User: How can a nanobody grip a helical surface where greasy leucines lie among charged side chains that favor water? The target is a MerR family transcriptional regulator from Lactobacillaceae.

Target sequence: MMNIAQVSEKFDITKETLRYWERSGLLPTIPRNESGYRDYGEYELNWIFFIQAMRKAGVSIEALVEFVELYRLKTDTRAAQKQLLVEQRDKLEQQKREIEKTLNYLNYKLDNFENHVLNYEIEKLHYKIDKKDQ

Starting nanobody: QVQLQESGGGLVQPGGSLRLSCAASGFTSSRGIMSWVRQAPGEGREWVSFIFLLSGRTYYADSVKGRFTIARDNVKNTLYLLMDSLKSDDTAVYYCAKTEFGPGGGQYYYWGQGTQVTVSS

The two are predicted to dock like this:
């Protein structure tokens, strides 16, 4: 059992973010102890871990709220849950491809960088730069 | 006070079409899910379709894909179910349902009274 300050430190999530997640429906209602403070058990910590992992993977707050709403329905919504996650995976794969293209372009520029020297240094450093034998 | 009122049910021949409507009132949240759920005699409830109110994403049960269309009019706060190519297996009471949210993020799921759809030759 942990209080909000301990949870904030453990997950490196601000207390304000934790309260927002509860308010927005991403987390279940957090039980309160006899003194009225939030008291996080294993169930609540597992939800926090899941939400954080999905956020780190780039899933939007909107998509996560929708996922939680599906999960809480009394009918079997697992097909819809899967479709939502597939959509998020596909977005990430597209972003990965765009990053790889940018990285390939940067690597090309870096591989050819030794062919280009500042005008002032061209005559002094040109011979020392091995552009083609590497 | 929250209310959901379905209409548009009736008797139709196999292969026919119907449009169901659900008027929603008294809800305070602009987010959540509206859905159609059906119950045939002697059976449990089966979700048919739902729509997310913020994103507009829709989902359908496999049994109705390609035949049914869910739509919502946000201005009128009305949910529709357009049912085409109806089969006898579609005979059921159709309920509209909607989420609402309480303090602390609790999710509640409210139901209408239902409208009967009967598909018979």
């Amino acid at each position: 059992m942990m209080n909000i300050a301990q949870v904030s430190e453990k997950f490196d999530i601000t207390k304000e973010t934790l309260r927002y997640w509860e308010r927005s429906g991403l987390l279940p209602t957090i039980p309160r102890n006899e003194s009225g403070y939030r008291d996080y058990g294993e169930y609540e910590l597992n939800w926090i871990f899941f939400i954080q992992a999905m956020r780190k993977a780039g899933v939007s707050i909107e998509a996560l709220v929708e996922f939680v709403e599906l999960y809480r329905l009394k009918t079997d919504t697992r097909a819809a849950q899967k479709q939502l996650l597939v959509e998020q995976r596909d977005k990430l794969e597209q972003q990965k491809r765009e990053i790889e293209k940018t990285l390939n372009y940067l690597n090309y520029k870096l591989d050819n960088f030794e062919n280009h020297v500042l005008n002032y240094e061209i005559e002094k450093l040109h011979y020392k730069i091995d552009k083609k034998d590497q | 006070q929250v209310q959901l009122q379905e209409s548009g049910g009736g008797l139709v021949q196999p292969g026919g079409s119907l449009r169901l409507s659900c008027a929603a009132s008294g809800f305070t949240s602009s987010r959540g899910i509206m859905s159609w759920v059906r119950q045939a005699p002697g059976e449990g409830r089966e979700w048919v379709s739902f729509i997310f109110l913020l994103s507009g994403r829709t989902y359908y049960a496999d049994s109705v894909k390609g035949r049914f269309t869910i739509a919502r009019d946000n201005v009128k706060n009305t949910l529709y179910l357009l049912m085409d190519s109806l089969k006898s297996d579609d005979t059921a009471v159709y309920y509209c349902a909607k989420t609402e949210f309480g303090p602390g993020g609790g999710q509640y799921y409210y139901w209408g009274q239902g409208t009967q759809v009967t598909v018979s030759s």

Expert: It has to cover the leucines while leaving the charges a partner or access to water. At the start, binder Ile33, Phe50, Phe52 and Tyr109 gather around target Leu70 and Leu73, while binder Arg31 and Arg57 pair with glutamates. Numbering is sequential along each chain, with no antibody scheme. All structures and binding outcomes here are computed predictions, not measurements.

User: Is the mutant with Phe52 to Tyr and Phe101 to Val a poorer binder than the start?

Expert: Yes, it is predicted to be poorer. Phe52 in CDR2 lies against target Glu66 and Leu70, and Phe101 in CDR3 against Glu69. The mutant cannot be placed reliably, so the added hydroxyl, the lost ring or both could be responsible.

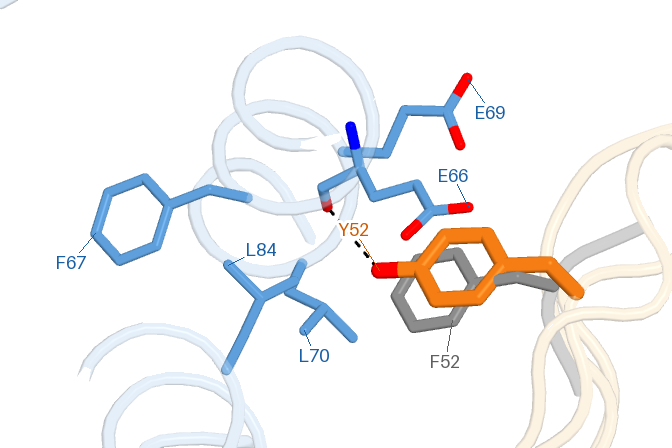
Phe52 to Tyr near target Glu66 and Leu70, with the old side chain gray, the new one orange and target residues blue. Dashes in these pictures mark polar contacts in a single prediction; the text goes by what most predictions agree on, which may be fewer bonds.

User: Does Arg31 to Trp make this binder stickier?

Expert: No, it is modelled as less sticky. Arg31 in CDR1 forms a salt bridge with target Glu69, hydrogen-bonds to the Ser24 backbone and touches Val65. Tryptophan's placement is uncertain, but it cannot supply that charge pairing.

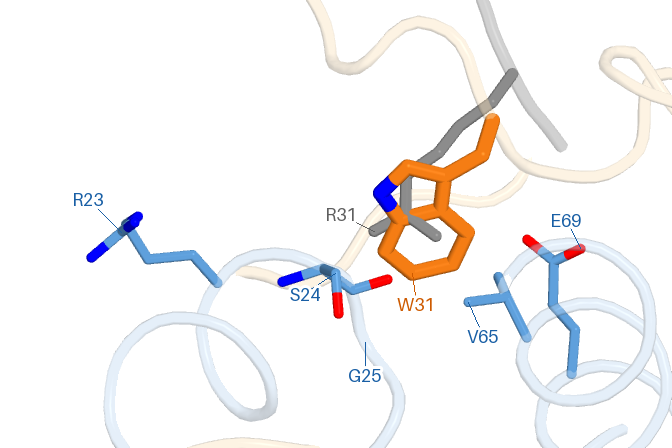
Arg31 to Trp near target Ser24, Val65 and Glu69.

User: Say what Phe50 to Arg does to the interaction.

Expert: It loosens the predicted interaction. Phe50 in CDR2 rests on target Leu70 and Ala80. No dependable arrangement emerges for arginine, whose charge probably suits this nonpolar patch poorly.

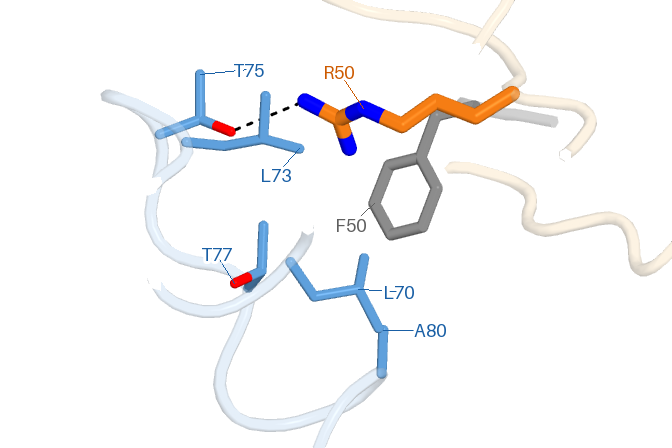
Phe50 to Arg near target Leu70, Leu73 and Ala80.

User: Is Arg31 to Tyr an upgrade over the best design so far?

Expert: No, it is a predicted downgrade, with no clear binding geometry. Like tryptophan, tyrosine cannot replace the salt bridge to target Glu69, which suggests that charge serves this design better here than an aromatic ring.

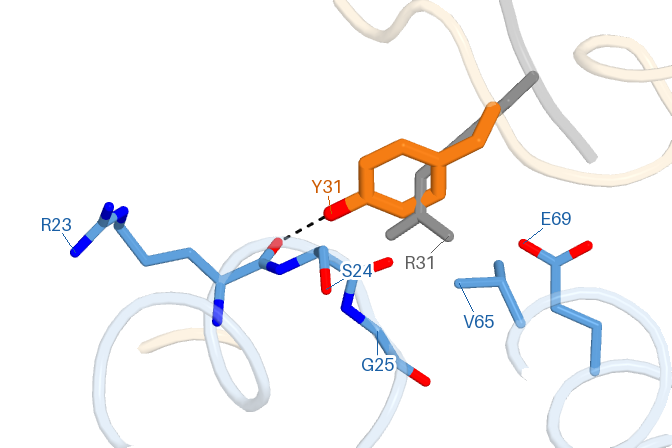
Arg31 to Tyr near target Ser24, Val65 and Glu69.

User: Is the Gly104 to Leu mutant a poorer binder?

Expert: No, it is computed to be equivalent, and is not kept. This CDR3 position hydrogen-bonds to target Thr29 through its backbone with either residue. Elsewhere, binder Trp47 loses contact with target Thr75, and binder Phe101 with target Glu69.

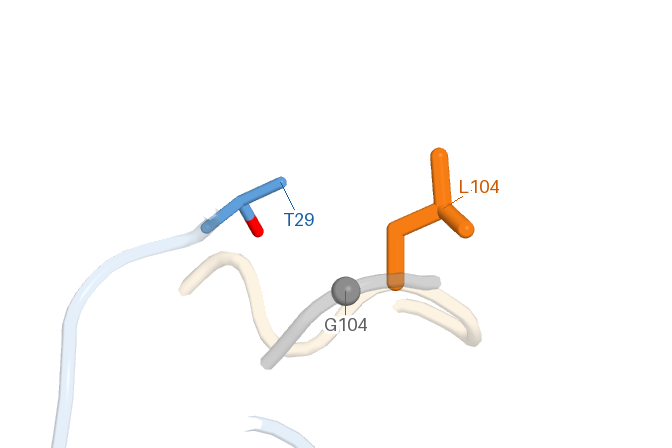
Gly104 to Leu beside target Thr29.

User: Does Gly105 to Asp make the binder stickier?

Expert: No, it is predicted to be about equally sticky. Gly105 in CDR3 only grazes target Glu22, Arg23, Gly25 and Arg72. Aspartate touches Thr29 and makes a salt bridge and a backbone hydrogen bond to Arg72, but the cost of stripping water from its charge may cancel those gains. The start remains the best design so far.

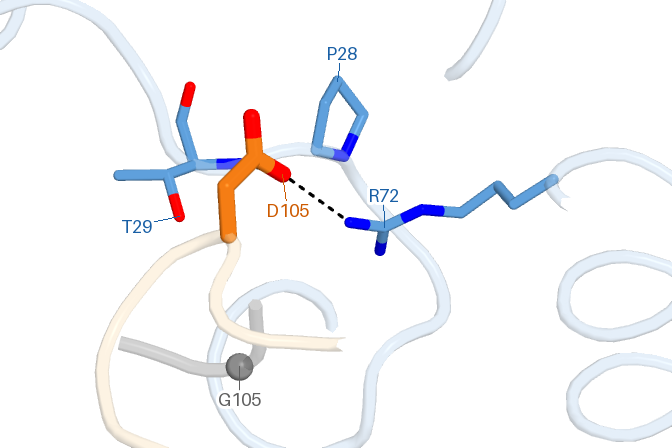
Gly105 to Asp near target Thr29 and Arg72, with the old binder laid onto the new pose.

User: What do Phe52 to His and Tyr59 to Thr do to the interaction?

Expert: They are expected to loosen it. In CDR2, Phe52 contacts target Glu66 and Leu70, while Tyr59 covers Ala80 and Gln83. Both replacements are smaller and may cover less surface, though the mutant's structure is uncertain and neither change is isolated.

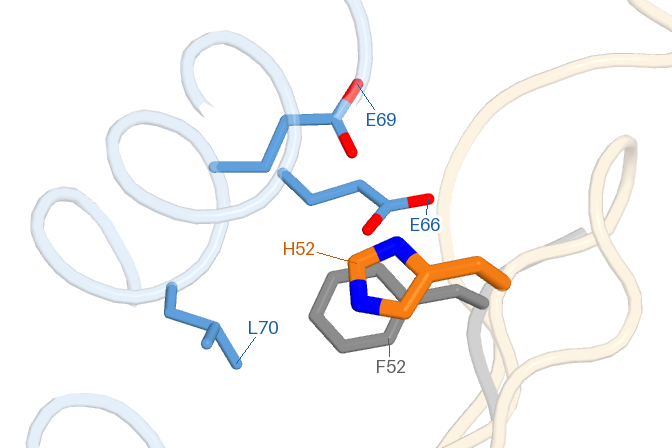
Phe52 to His near target Glu66, Glu69 and Leu70.

User: Is Ile33 to Leu with Gly102 to Tyr an upgrade?

Expert: No, it is a sideways move in predicted binding, and the pair is dropped. Ile33 in CDR1 touches target Glu69, Leu70 and Leu73, whereas leucine retains only Leu73. Position 102 in CDR3 has no consistent target contact either way.

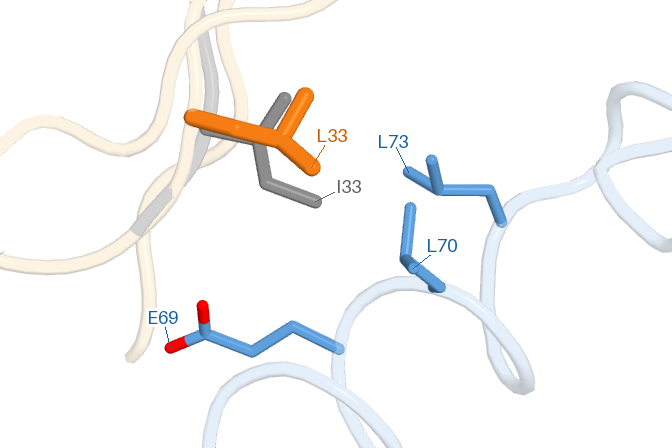
Ile33 to Leu near target Glu69, Leu70 and Leu73.

User: Is the mutant with Leu54 to Lys and Thr58 to Ile a poorer binder?

Expert: No, it is predicted to be a better binder, and both CDR2 changes carry forward. Before and after, position 54 only brushes target Glu62 and position 58 has no stable contact. Lysine might feel a longer-range attraction to the glutamate, but the contacts do not explain the gain.

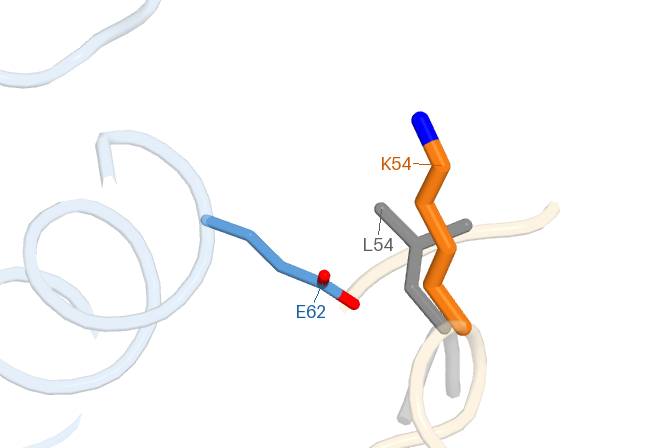
Leu54 to Lys beside target Glu62.

User: Do Phe52 to Arg and Ser55 to Asp make this new design stickier?

Expert: No, it is modelled as far less sticky, with no trustworthy fit. Phe52 covers target Glu66 and Leu70, and Ser55 in CDR2 hydrogen-bonds to Glu66. Aspartate may repel that glutamate, and arginine may be a poor cover for the leucine.

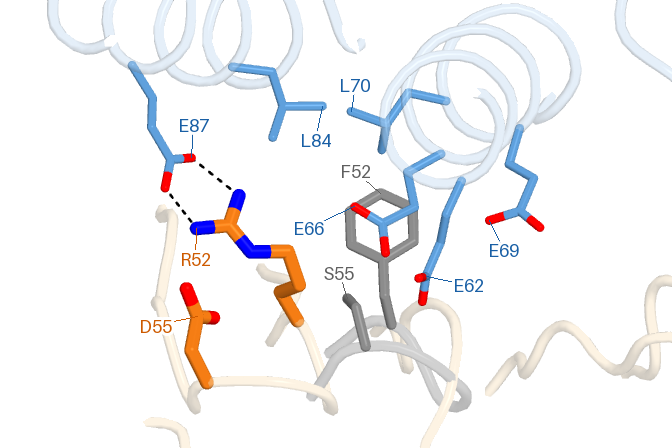
Phe52 to Arg and Ser55 to Asp near target Glu62, Glu66 and Leu70.

User: Say what Ser55 to Gln and Tyr109 to Phe do to the interaction.

Expert: They greatly loosen it in the prediction. Ser55 bonds to target Glu66, and Tyr109 in CDR3 leans on Leu73. The new contacts are unresolved: glutamine may be too long for serine's hydrogen bond, or the tyrosine hydroxyl may matter.

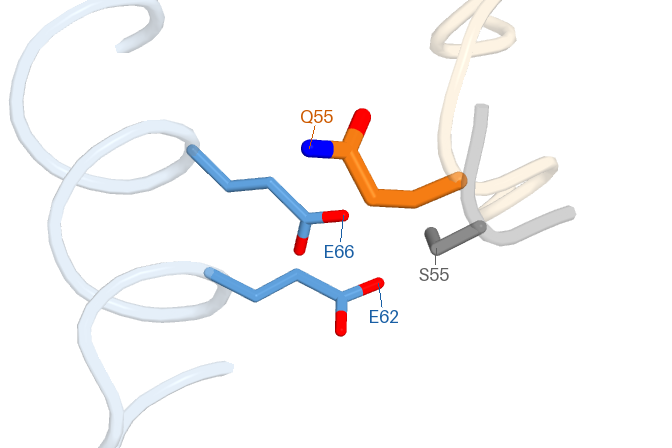
Ser55 to Gln near target Glu62 and Glu66.

User: Is Phe52 to Asp with Arg57 to His an upgrade?

Expert: No, it is a large predicted downgrade, without a credible bound structure. Arg57 in CDR2 forms salt bridges with target Glu66 and Glu87, which a short, mostly neutral histidine is unlikely to keep. Aspartate also replaces the ring on target Leu70 with a negative charge near Glu66. Either could hurt.

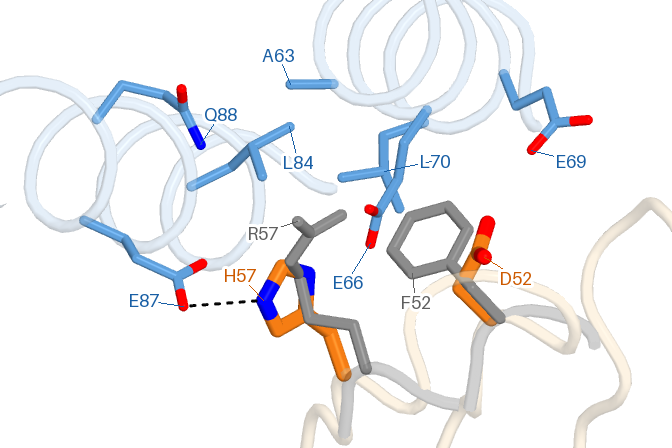
Arg57 to His and Phe52 to Asp near target Glu66, Leu70 and Glu87.

User: Is the mutant with Phe52 to Trp and Gln107 to Thr a poorer binder than the best design so far?

Expert: No, it is computed to bind better, and both changes are kept. Tryptophan preserves the packing on target Glu66 and Leu70 and adds a hydrogen bond to Glu69. Gln107 in CDR3 bonds to the Glu69 backbone and touches Glu69 and Arg72, whereas threonine only skims Arg72.

Elsewhere, the binder's Ile58 backbone now bonds to target Gln83, its Tyr59 reaches Ala79 and its Thr99 reaches Leu73, while its Ile33 leaves Glu69 and Leu70. A ring that also donates a hydrogen bond plausibly suits this mixed surface, but the credit belongs to the pair.

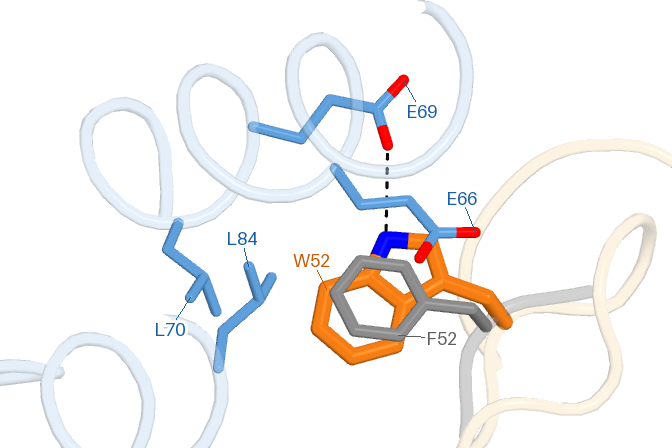
Phe52 to Trp near target Glu66, Glu69 and Leu70.

User: Does Phe101 to Ser make the binder stickier?

Expert: No, it is predicted to be far less sticky. In the best design so far, Phe101 spans target Glu69, Arg72 and Leu73. The mutant's position is unclear, but serine is probably too small and polar to cover their hydrocarbon portions.

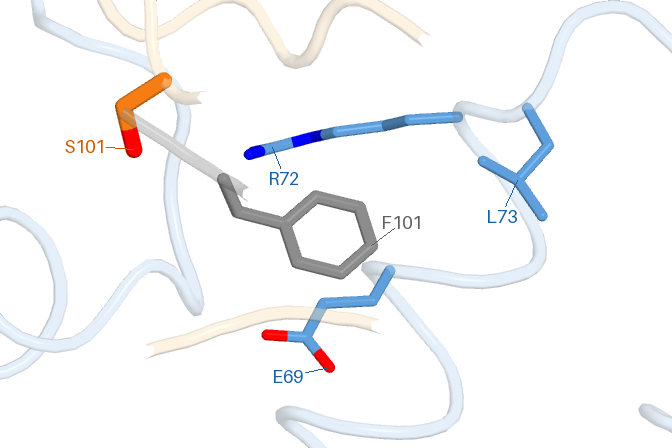
Phe101 to Ser near target Glu69, Arg72 and Leu73.

User: What does Gly105 to Phe do to the interaction?

Expert: It tightens the modelled interaction and carries forward. Glycine scarcely reaches target Arg72, while phenylalanine nestles among target Leu26, Leu27, Pro28, Trp47, Val68 and Arg72. Filling this largely nonpolar pocket likely explains why the ring helps where aspartate, in the starting design, makes little difference.

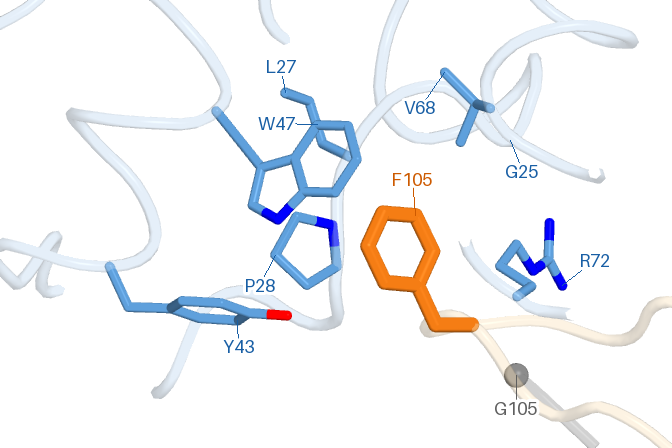
Gly105 to Phe among target Leu27, Pro28, Trp47, Val68 and Arg72.

User: Is Gly102 to Tyr alone an upgrade over the best design so far?

Expert: Yes, it is a predicted upgrade, and it is kept. Glycine's backbone hydrogen bond to target Arg72 disappears, and tyrosine finds no lasting contact. However, binder Trp47 in the framework gains contact with target Lys74, and binder Gly104 gains a backbone-to-backbone hydrogen bond with target Thr29.

The benefit may be indirect, through loop shape. It may also depend on the surrounding sequence, since the earlier pairing with Ile33 to Leu gives no gain.

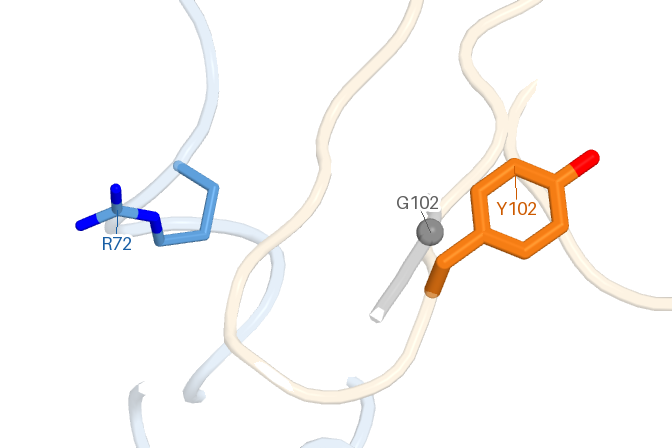
Gly102 to Tyr near target Arg72.

User: Which design is best overall?

Expert: It combines Phe52 to Trp, Leu54 to Lys, Thr58 to Ile, Gly102 to Tyr, Gly105 to Phe and Gln107 to Thr. It is predicted to bind far better than the start, with moderate confidence in its interface.

Final sequence: QVQLQESGGGLVQPGGSLRLSCAASGFTSSRGIMSWVRQAPGEGREWVSFIWLKSGRIYYADSVKGRFTIARDNVKNTLYLLMDSLKSDDTAVYYCAKTEFYPGFGTYYYWGQGTQVTVSS

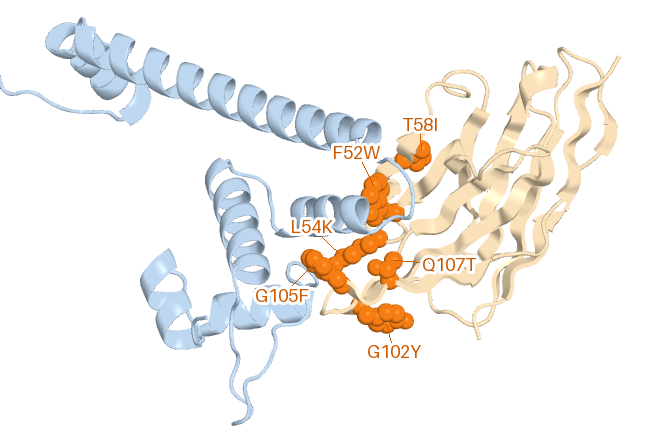
The whole final complex, with the target pale blue, the binder pale orange and side chains that differ from the start as orange spheres.

User: What does this target want from a binder?

Expert: The predictions favor aromatic cover with polar partners at its edges. Binder Phe50, Trp52, Phe101 and Tyr109 cover the target from Glu66 to Lys74, while Phe105 fills the pocket by target Leu27 and Trp47. Single changes support the rings at positions 50, 101 and 105; the evidence for Trp52 comes only from pairs.

At the edges, they favor keeping the binder's small Ser55 by target Glu66, its positive Arg57 between Glu66 and Glu87, and its Tyr59 on Ala79 and Ala80, again on paired evidence. Binder Tyr102 appears to help without a steady contact of its own.

They disfavor charge at binder position 50, small side chains at 101 and, less certainly, charge at 52 or 55. Aromatic replacements for Arg31 also fare worse in the starting design, although that arginine is not among the final design's main contacts.